Q: Which surface of the target does this nanobody cover? The target is an excisionase-family DNA binding domain from Mycobacteriaceae.

Target sequence: MTVEANTLAAQIAALITAAQVATTPSPREPLVPTLFTVPEAAKHLRCAESTVWQLLRARELRSTRVGRRRFIPADAITEYLAGMSA

Starting nanobody: EVQLVESGGGLVQPGGSLRLSCAASGRTDSIGALGWFRQAPGQEREFVALIFVILGRTDYSDSAKGRFTISRDNAKNTVYLQMNSLKPEDTGVYFCAAKLLGIDGPVYWGQGTQVTVSS

Here is the predicted structure of the unmutated complex.
């Protein structure tokens, strides 16, 4: 009996966790904006703004509001590309 | 709620090519990412290739880059892995994986298909 399914689920979780730890918000991320507007996120991801809105609606990309405007944290983009936060 | 069935594995000589297929069924409209992983005997399962459904971007491990291509058929809920310039080191069981939409979306796995690269 192999435990390959459990091991692989653990590997995926570990990959996601390692990516999160490696990209944990730290003082060393001052070289990029903390928050992106939707147009800025689209440029960063090299996709259309409508694609960013699709990601937001699908809850694939974390966002926050500052006042009446919606922004995408830089680490949310990193987490999405590297895997998932649990 | 998602079932994945891999096919296309087999025995191939070094330098040869294979195309793996993964047919998804069930709640396929909720899939956010599809990918391929592989496991050689006595080793941990490792990432090979990933496609983000909404973004459309692909990602590859270093060992796959330049030799393997992941693609998706819009009409058939099928993801492919084209493997060229195969090496004995590529031998292993290849698994299809699908992650559902959402930050906490679950991951489903196929049964795996054997790829053997040998003279």
């Amino acid at each position: 009996m192999t435990v390959e399914a459990n091991t692989l689920a653990a590997q995926i979780a570990a990959l996601i966790t390692a990516a999160q730890v490696a990209t944990t918000p730290s003082p060393r991320e001052p070289l990029v904006p903390t928050l992106f507007t939707v147009p800025e996120a689209a440029k960063h991801l090299r996709c259309a703004e409508s694609t960013v809105w699709q990601l937001l609606r699908a809850r694939e990309l974390r966002s926050t509001r500052v006042g009446r405007r919606r922004f995408i944290p830089a680490d949310a983009i990193t987490e999405y590309l590297a895997g998932m936060s649990a | 709620e998602v079932q994945l069935v891999e096919s296309g594995g087999g025995l191939v000589q070094p330098g040869g090519s294979l195309r793996l297929s993964c047919a998804a069924s069930g709640r396929t409209d909720s899939i956010g990412a599809l990918g391929w992983f592989r496991q050689a005997p006595g080793q941990e399962r490792e990432f090979v290739a990933l496609i983000f459904v909404i973004l459309g971007r692909t990602d590859y491990s270093d060992s796959a880059k330049g030799r393997f291509t992941i693609s998706r058929d819009n009409a058939k809920n099928t993801v492919y892995l084209q493997m060229n310039s195969l090496k004995p080191e590529d031998t292993g069981v290849y698994f299809c994986a699908a992650k559902l939409l959402g930050i906490d979306g679950p991951v489903y796995w196929g049964q795996g298909t054997q790829v053997t690269v040998s003279s």

A: It covers a patch of helices and adjoining loops. Numbering each chain sequentially, without an antibody scheme, the binder's CDR2 sets Phe52 against the target's Tyr80 and Leu81, Ile54 against target Gln54 and Leu55, and its own Leu55 against target Cys47 and Tyr80. Binder Arg57 hydrogen-bonds to the backbone of target Leu45. In CDR3, Lys99 meets target Met84, while residues 101 to 103 follow the target from Ala58 to Glu60. All structures and effects on binding here are computed predictions, not measurements.

Q: Could you say whether G56R is a favourable mutation for binding?

A: Yes, it is predicted to be favourable, and becomes the running best. Neither glycine nor arginine at this CDR2 position touches the target steadily, so the benefit is presumably indirect. Binder Arg57 gains a hydrogen bond to the backbone of target Arg46, and binder Lys99 a salt bridge with target Glu60, although the binder's Leu55 leaves target Tyr80.

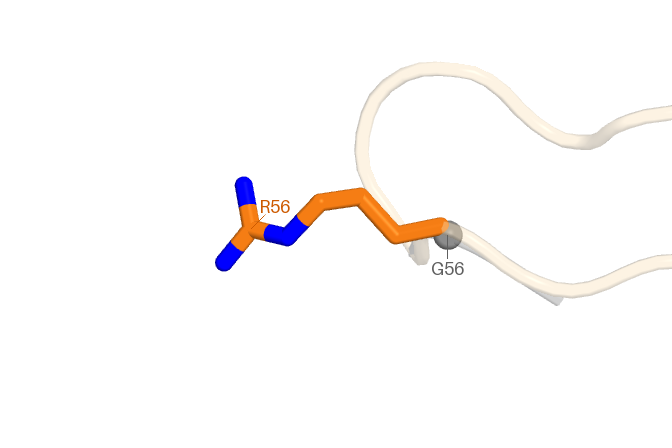
G56R, with the old side chain gray and the new one orange; target residues, blue in these close-ups, are too distant to appear. Only one of the repeated predictions is pictured each time, with dashes for its possible hydrogen bonds; the text follows the consensus of the predictions, so the two can differ.

Q: Is binding diminished in the I103Y variant of that running best?

A: No, predicted binding is enhanced, and the mutation is carried forward. Ile103 in CDR3 makes a backbone-to-backbone hydrogen bond with target Arg59 and touches target Arg62. Tyrosine keeps both, adds a further hydrogen bond to Arg59 and lies against it, while binder Asp104 gains a salt bridge to the same residue. An aromatic ring with a polar tip plausibly suits these long arginine side chains.

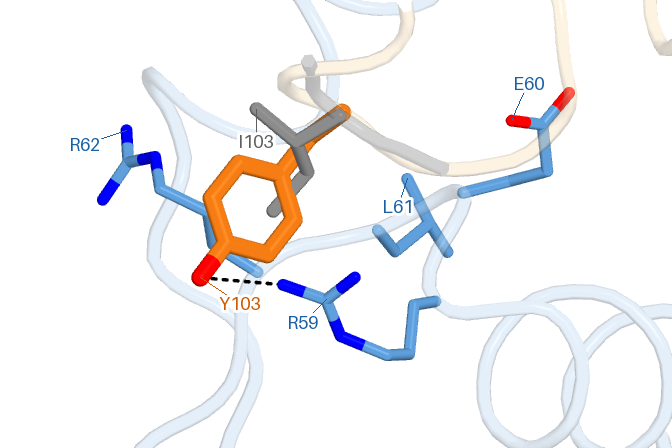
I103Y beside target Arg59, Glu60, Leu61 and Arg62.

Q: R57E: good idea or bad idea for binding?

A: Bad idea; predicted binding drops sharply. Arg57 in CDR2 hydrogen-bonds to the backbone of target Leu45 and Arg46, and with glutamate no reliable complex emerges. Arginine can donate hydrogen bonds to backbone carbonyls, which a negatively charged glutamate would tend to repel.

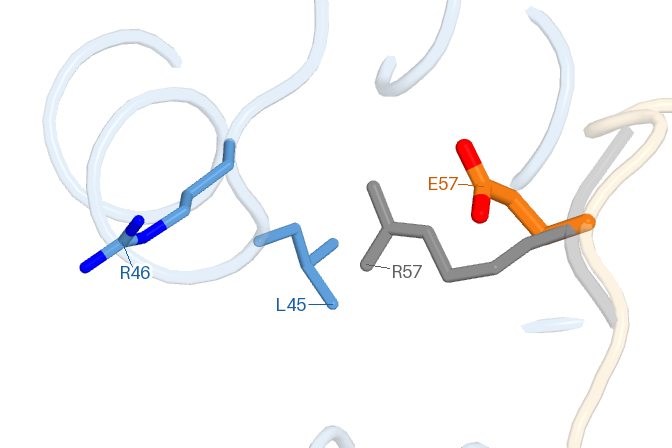
R57E overlaid on the earlier pose, near target Leu45 and Arg46.

Q: Is Y103P a favourable change?

A: No, it is predicted to be strongly unfavourable. Proline still touches target Arg59, but the hydrogen bonds to it disappear, as do the contact with target Arg62 and binder Asp104's salt bridge. Proline lacks both the aromatic ring and a backbone NH, which probably makes it a poor partner for this loop.

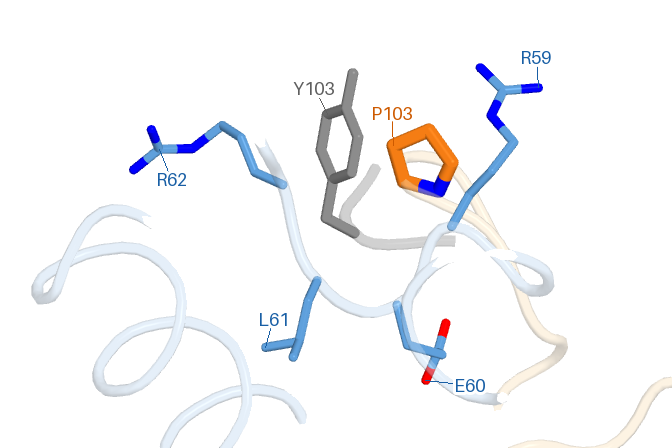
Y103P with the target stretch from Arg59 to Arg62.

Q: Is binding diminished in the A98W variant?

A: No, predicted binding is about the same, so the running best stands. Alanine and tryptophan at this CDR3 position both only graze target Met84, though binder Leu101 picks up target Ala58. The extra bulk apparently finds little to grip.

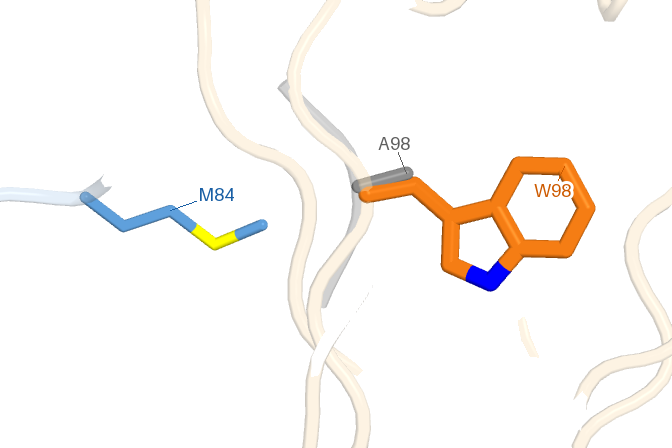
A98W near target Met84.

Q: L101Q: good idea or bad idea?

A: Neither, really; predicted binding holds steady, and leucine stays. Leu101 in CDR3 rests against target Glu60, and glutamine touches both Glu60 and target Ala58. This spot at a charged residue seems to accept a polar side chain of similar size without rewarding it.

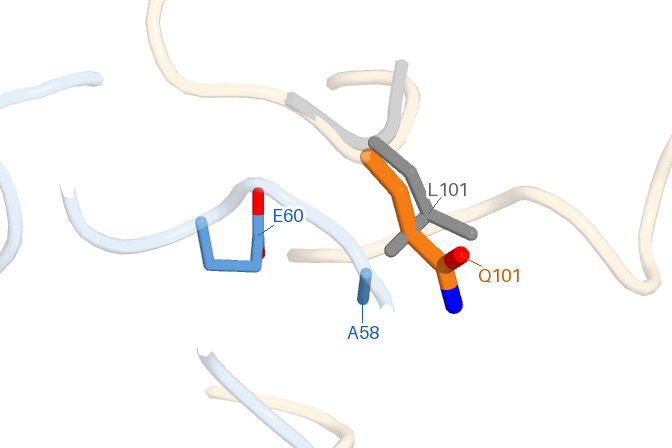
L101Q alongside target Ala58 and Glu60.

Q: Would G32N be favourable for binding?

A: No, the prediction is highly unfavourable. Gly32 in CDR1 only brushes target Glu60, yet the asparagine variant cannot be placed on the target with confidence. So faint a contact does not explain the loss; the loop may need glycine's small size or backbone freedom.

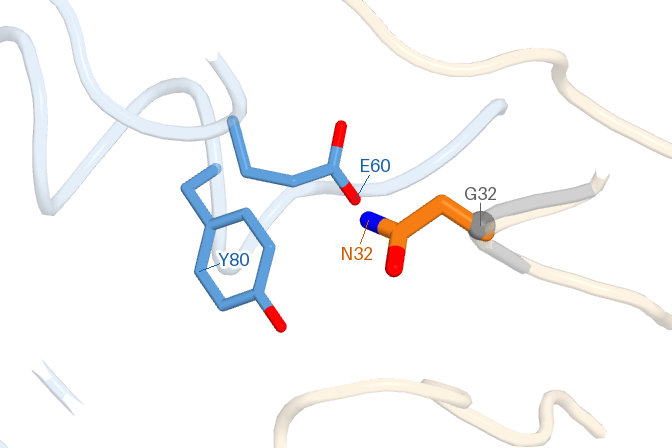
G32N superimposed on the earlier pose, with target Glu60 and Tyr80.

Q: Does the L100I variant bind less well?

A: No, binding is predicted to be essentially undiminished, and the running best is unchanged. Either isomer at this CDR3 position makes only glancing contact with target Glu60. Binder Asp104 loses its salt bridge with target Arg59, which suggests that this bridge is not decisive alone.

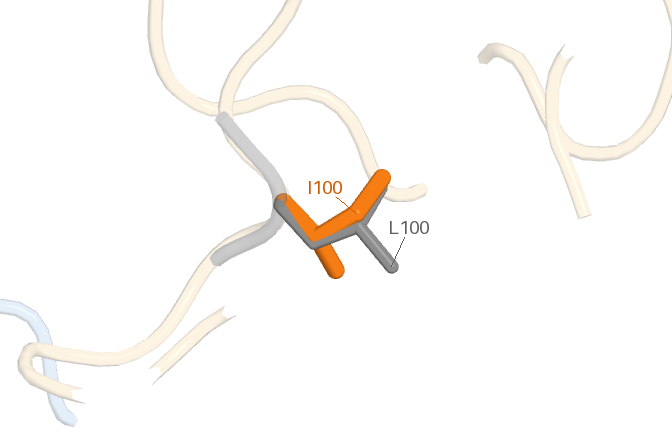
L100I, with no target residue near enough to draw.

Q: F52G: good or bad for binding?

A: Bad; predicted binding falls steeply. Phe52 in CDR2 nestles against target Tyr80 and Leu81, and glycine leaves no dependable binding arrangement. Removing the ring likely empties a hydrophobic contact on which the interface relies.

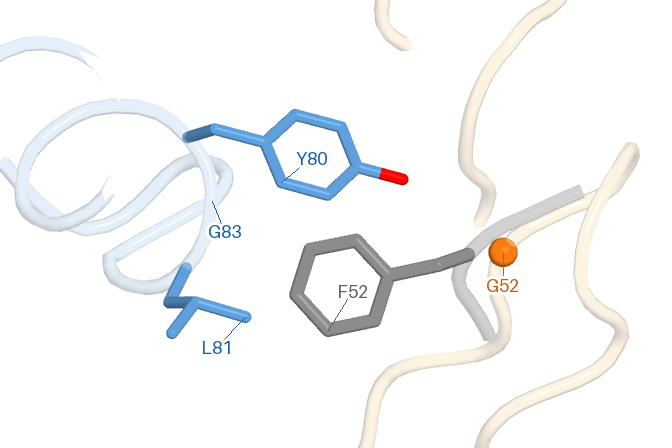
F52G laid onto the earlier pose, facing target Tyr80, Leu81 and Gly83.

Q: Could you say whether L101H is favourable?

A: It is predicted to be unfavourable. Where leucine leans on target Glu60, histidine hydrogen-bonds to it and touches target Ala58. Those contacts look helpful and do not account for the decline, so a new hydrogen bond is no guarantee of a better design.

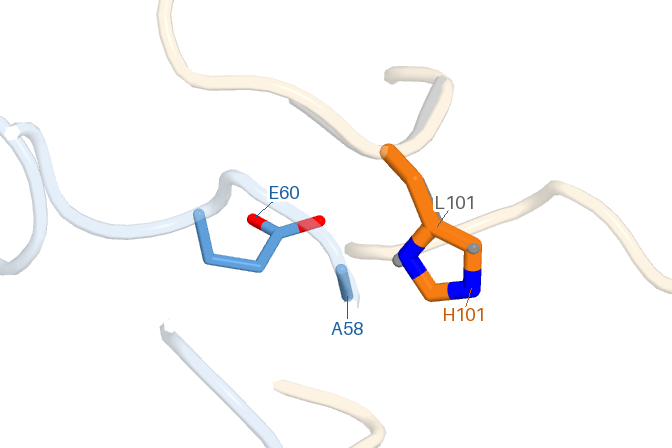
L101H next to target Ala58 and Glu60.

Q: Is binding diminished in the G102L variant?

A: Yes, greatly diminished in the prediction. Gly102 in CDR3 uses its backbone to hydrogen-bond with target Glu60 and with the backbone of target Ala58. With leucine, no convincing complex forms. Such a close backbone approach probably leaves no room for a large side chain.

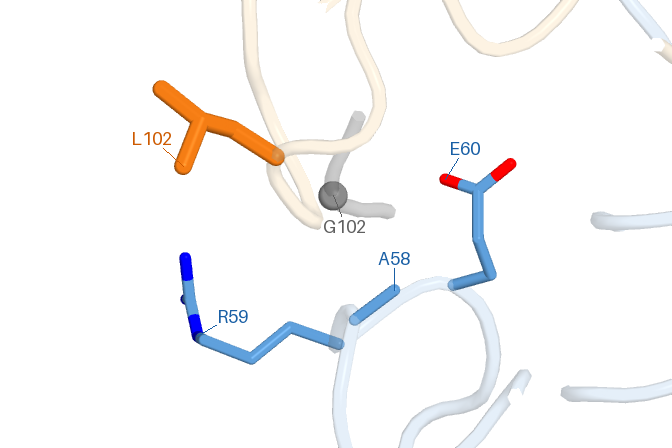
G102L on the earlier pose, beside target Ala58, Arg59 and Glu60.

Q: L50V: good idea or bad idea?

A: Neither; computed binding is level, and the mutation is not kept. Leu50 in CDR2 skims target Gly83 and Met84, whereas valine settles against Met84. Binder Ala33 also gains that methionine, but binder Ala97 and Val107 lose it, so the hydrophobic contacts seem merely redistributed.

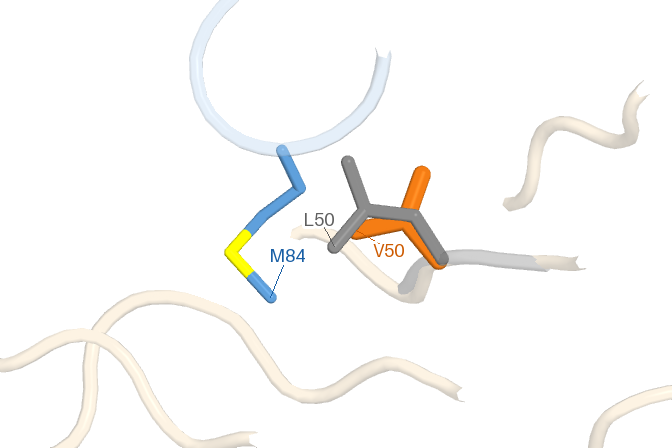
L50V near target Met84, with the old binder laid onto the new pose.

Q: Is F52N a favourable mutation?

A: No, it is expected to be very unfavourable. As with glycine, the contact with target Tyr80 and Leu81 gives way to an uncertain complex. A small polar amide is evidently no substitute for a broad nonpolar ring here.

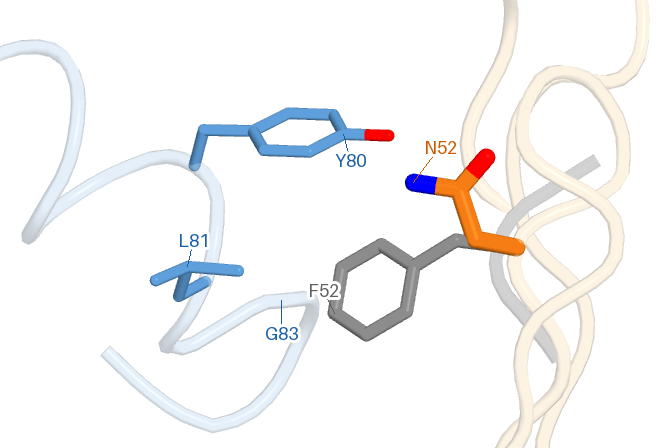
F52N overlaid on the earlier pose, with target Tyr80, Leu81 and Gly83.

Q: Does binding diminish in the R57F variant?

A: Yes, predicted binding is far weaker, and the binder has no trustworthy placement. Phenylalanine cannot replace arginine's hydrogen bonds to the backbone of target Leu45 and Arg46. Since it is uncharged, repulsion is probably not the whole story for glutamate either.

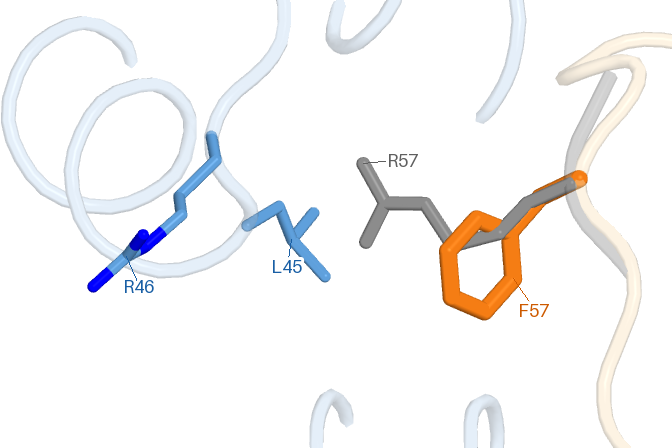
R57F superimposed on the earlier pose, by target Leu45 and Arg46.

Q: L101R: good or bad for binding?

A: Bad; predicted binding drops. Arginine lies against target Glu60 as leucine does, but forms no salt bridge with it, and binder Asp104 loses its bridge to target Arg59. With histidine also worse and glutamine neutral, this position may prefer a medium-sized, flexible, uncharged side chain.

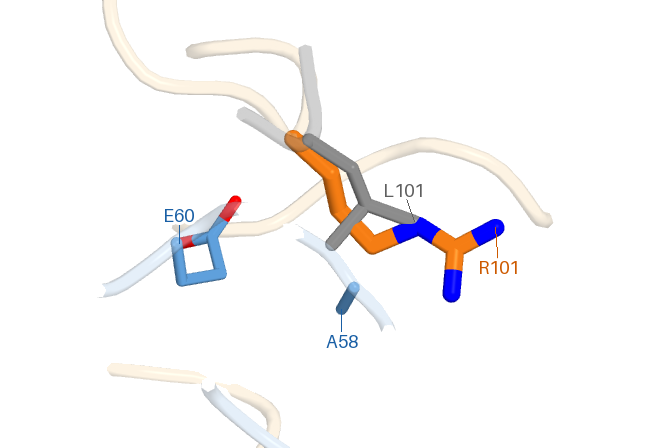
L101R with target Ala58 and Glu60.

Q: Would R57W be a favourable change?

A: No, it is predicted to be far worse than the running best. Tryptophan does rest against target Leu45 and Leu81, and the binder's Leu55 also reaches Leu45, but the hydrogen bonds to the target backbone are gone. All three replacements lose those bonds, suggesting that hydrophobic contact cannot make up for them.

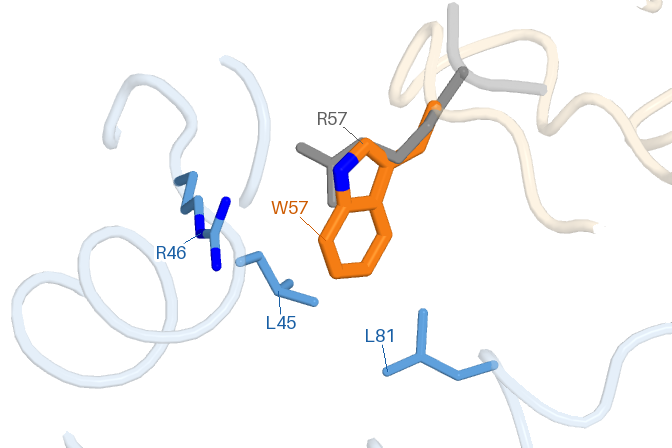
R57W among target Leu45, Arg46 and Leu81.

Q: Is binding diminished in the A97M variant?

A: Yes, severely, according to the prediction. Ala97 at the base of CDR3 sits against target Met84, which the longer methionine hardly reaches. Met84 loses binder Phe37 and Val107 and meets binder Ala33, Leu50 and Phe52 instead. The added bulk may push it out of its preferred niche.

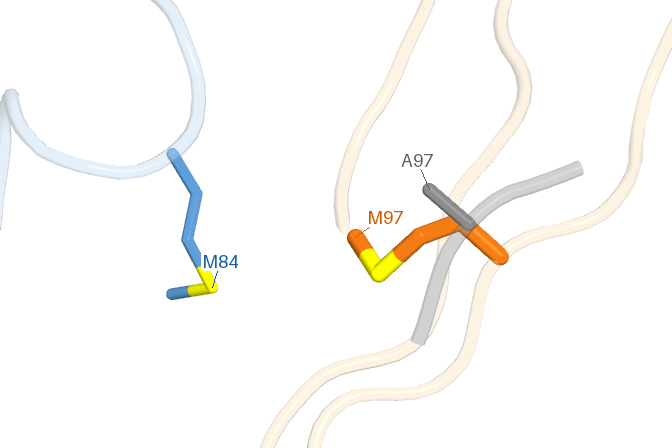
A97M near target Met84.

Q: F52Y: good idea or bad idea?

A: Bad idea; predicted binding falls, though less than with glycine or asparagine. Tyrosine keeps the contacts with target Tyr80 and Leu81 and adds a hydrogen bond to Leu81's backbone. However, binder Asp104 loses its salt bridge and binder Val107 leaves target Met84. Accommodating the hydroxyl may shift the fit unhelpfully.

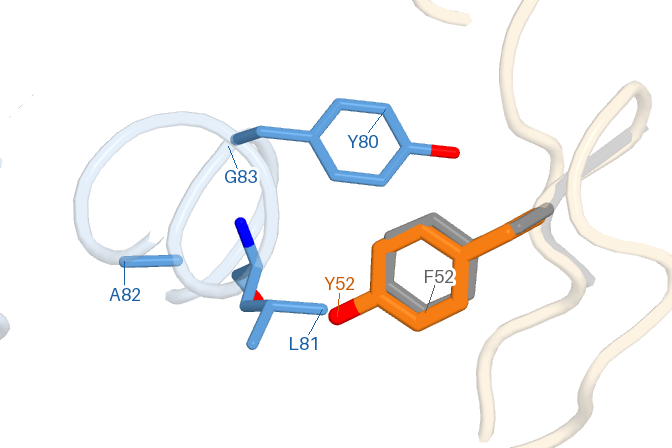
F52Y against the target stretch from Tyr80 to Gly83.

Q: Could you say whether A33K is favourable?

A: Yes, it is predicted to be favourable, and becomes the running best. Ala33 in CDR1 scarcely touches target Met84. Lysine lies along target Tyr80 and Gly83 and hydrogen-bonds to their backbone, while binder Leu50 closes on Met84. Its long chain and positive tip likely suit the carbonyls exposed where this target helix ends.

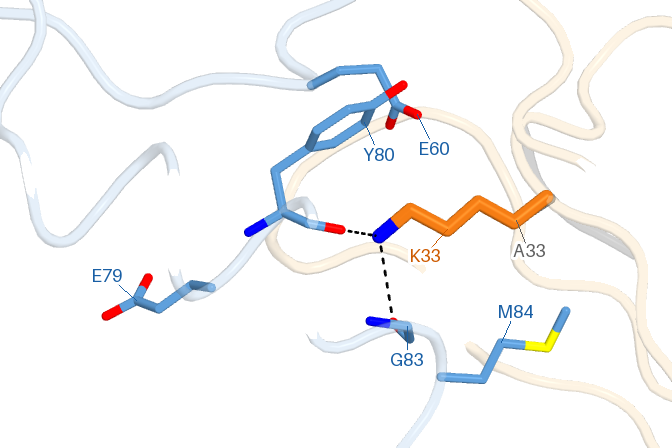
A33K with target Glu60, Glu79, Tyr80, Gly83 and Met84.

Q: Which design is best overall?

A: The one combining G56R, I103Y and A33K. It has a confidently modelled interface and is predicted to bind far better than the starting nanobody.

Final sequence: EVQLVESGGGLVQPGGSLRLSCAASGRTDSIGKLGWFRQAPGQEREFVALIFVILRRTDYSDSAKGRFTISRDNAKNTVYLQMNSLKPEDTGVYFCAAKLLGYDGPVYWGQGTQVTVSS

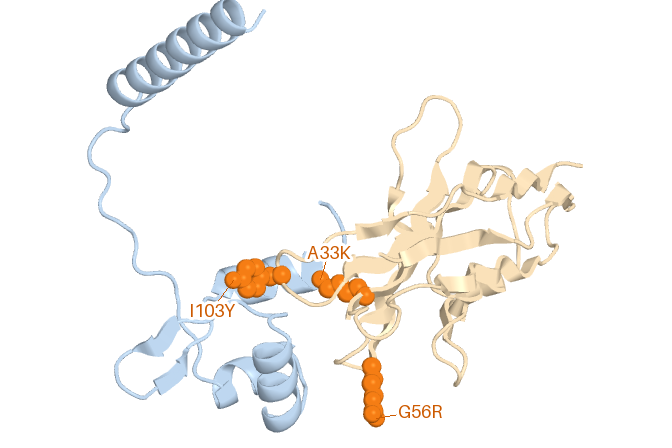
The final complex, with the target pale blue, the binder pale orange and the mutated side chains as orange spheres.

Q: What does this target want from a binder?

A: The predictions favour long, positively charged hydrogen-bond donors aimed at the target's backbone: binder Arg57 at Leu45 and Arg46, and binder Lys33 at Tyr80 and Gly83. They favour phenylalanine at binder position 52, against target Tyr80 and Leu81, and a small Ala97 that leaves target Met84 room among binder Phe37, Leu50 and Val107. Along the target stretch from Ala58 to Arg62, they favour close backbone contact through binder Gly102 and an aromatic Tyr103. Binder Arg56 also helps, apparently indirectly.

The mutations tried at binder positions 50, 98 and 100 make little predicted difference, as does glutamine at 101. The predictions argue against replacing the binder's Arg57 or Phe52, enlarging Gly32, Ala97 or Gly102, and putting proline at 103 or histidine or arginine at 101. An added contact seems worthwhile only when it preserves the fit of these anchors.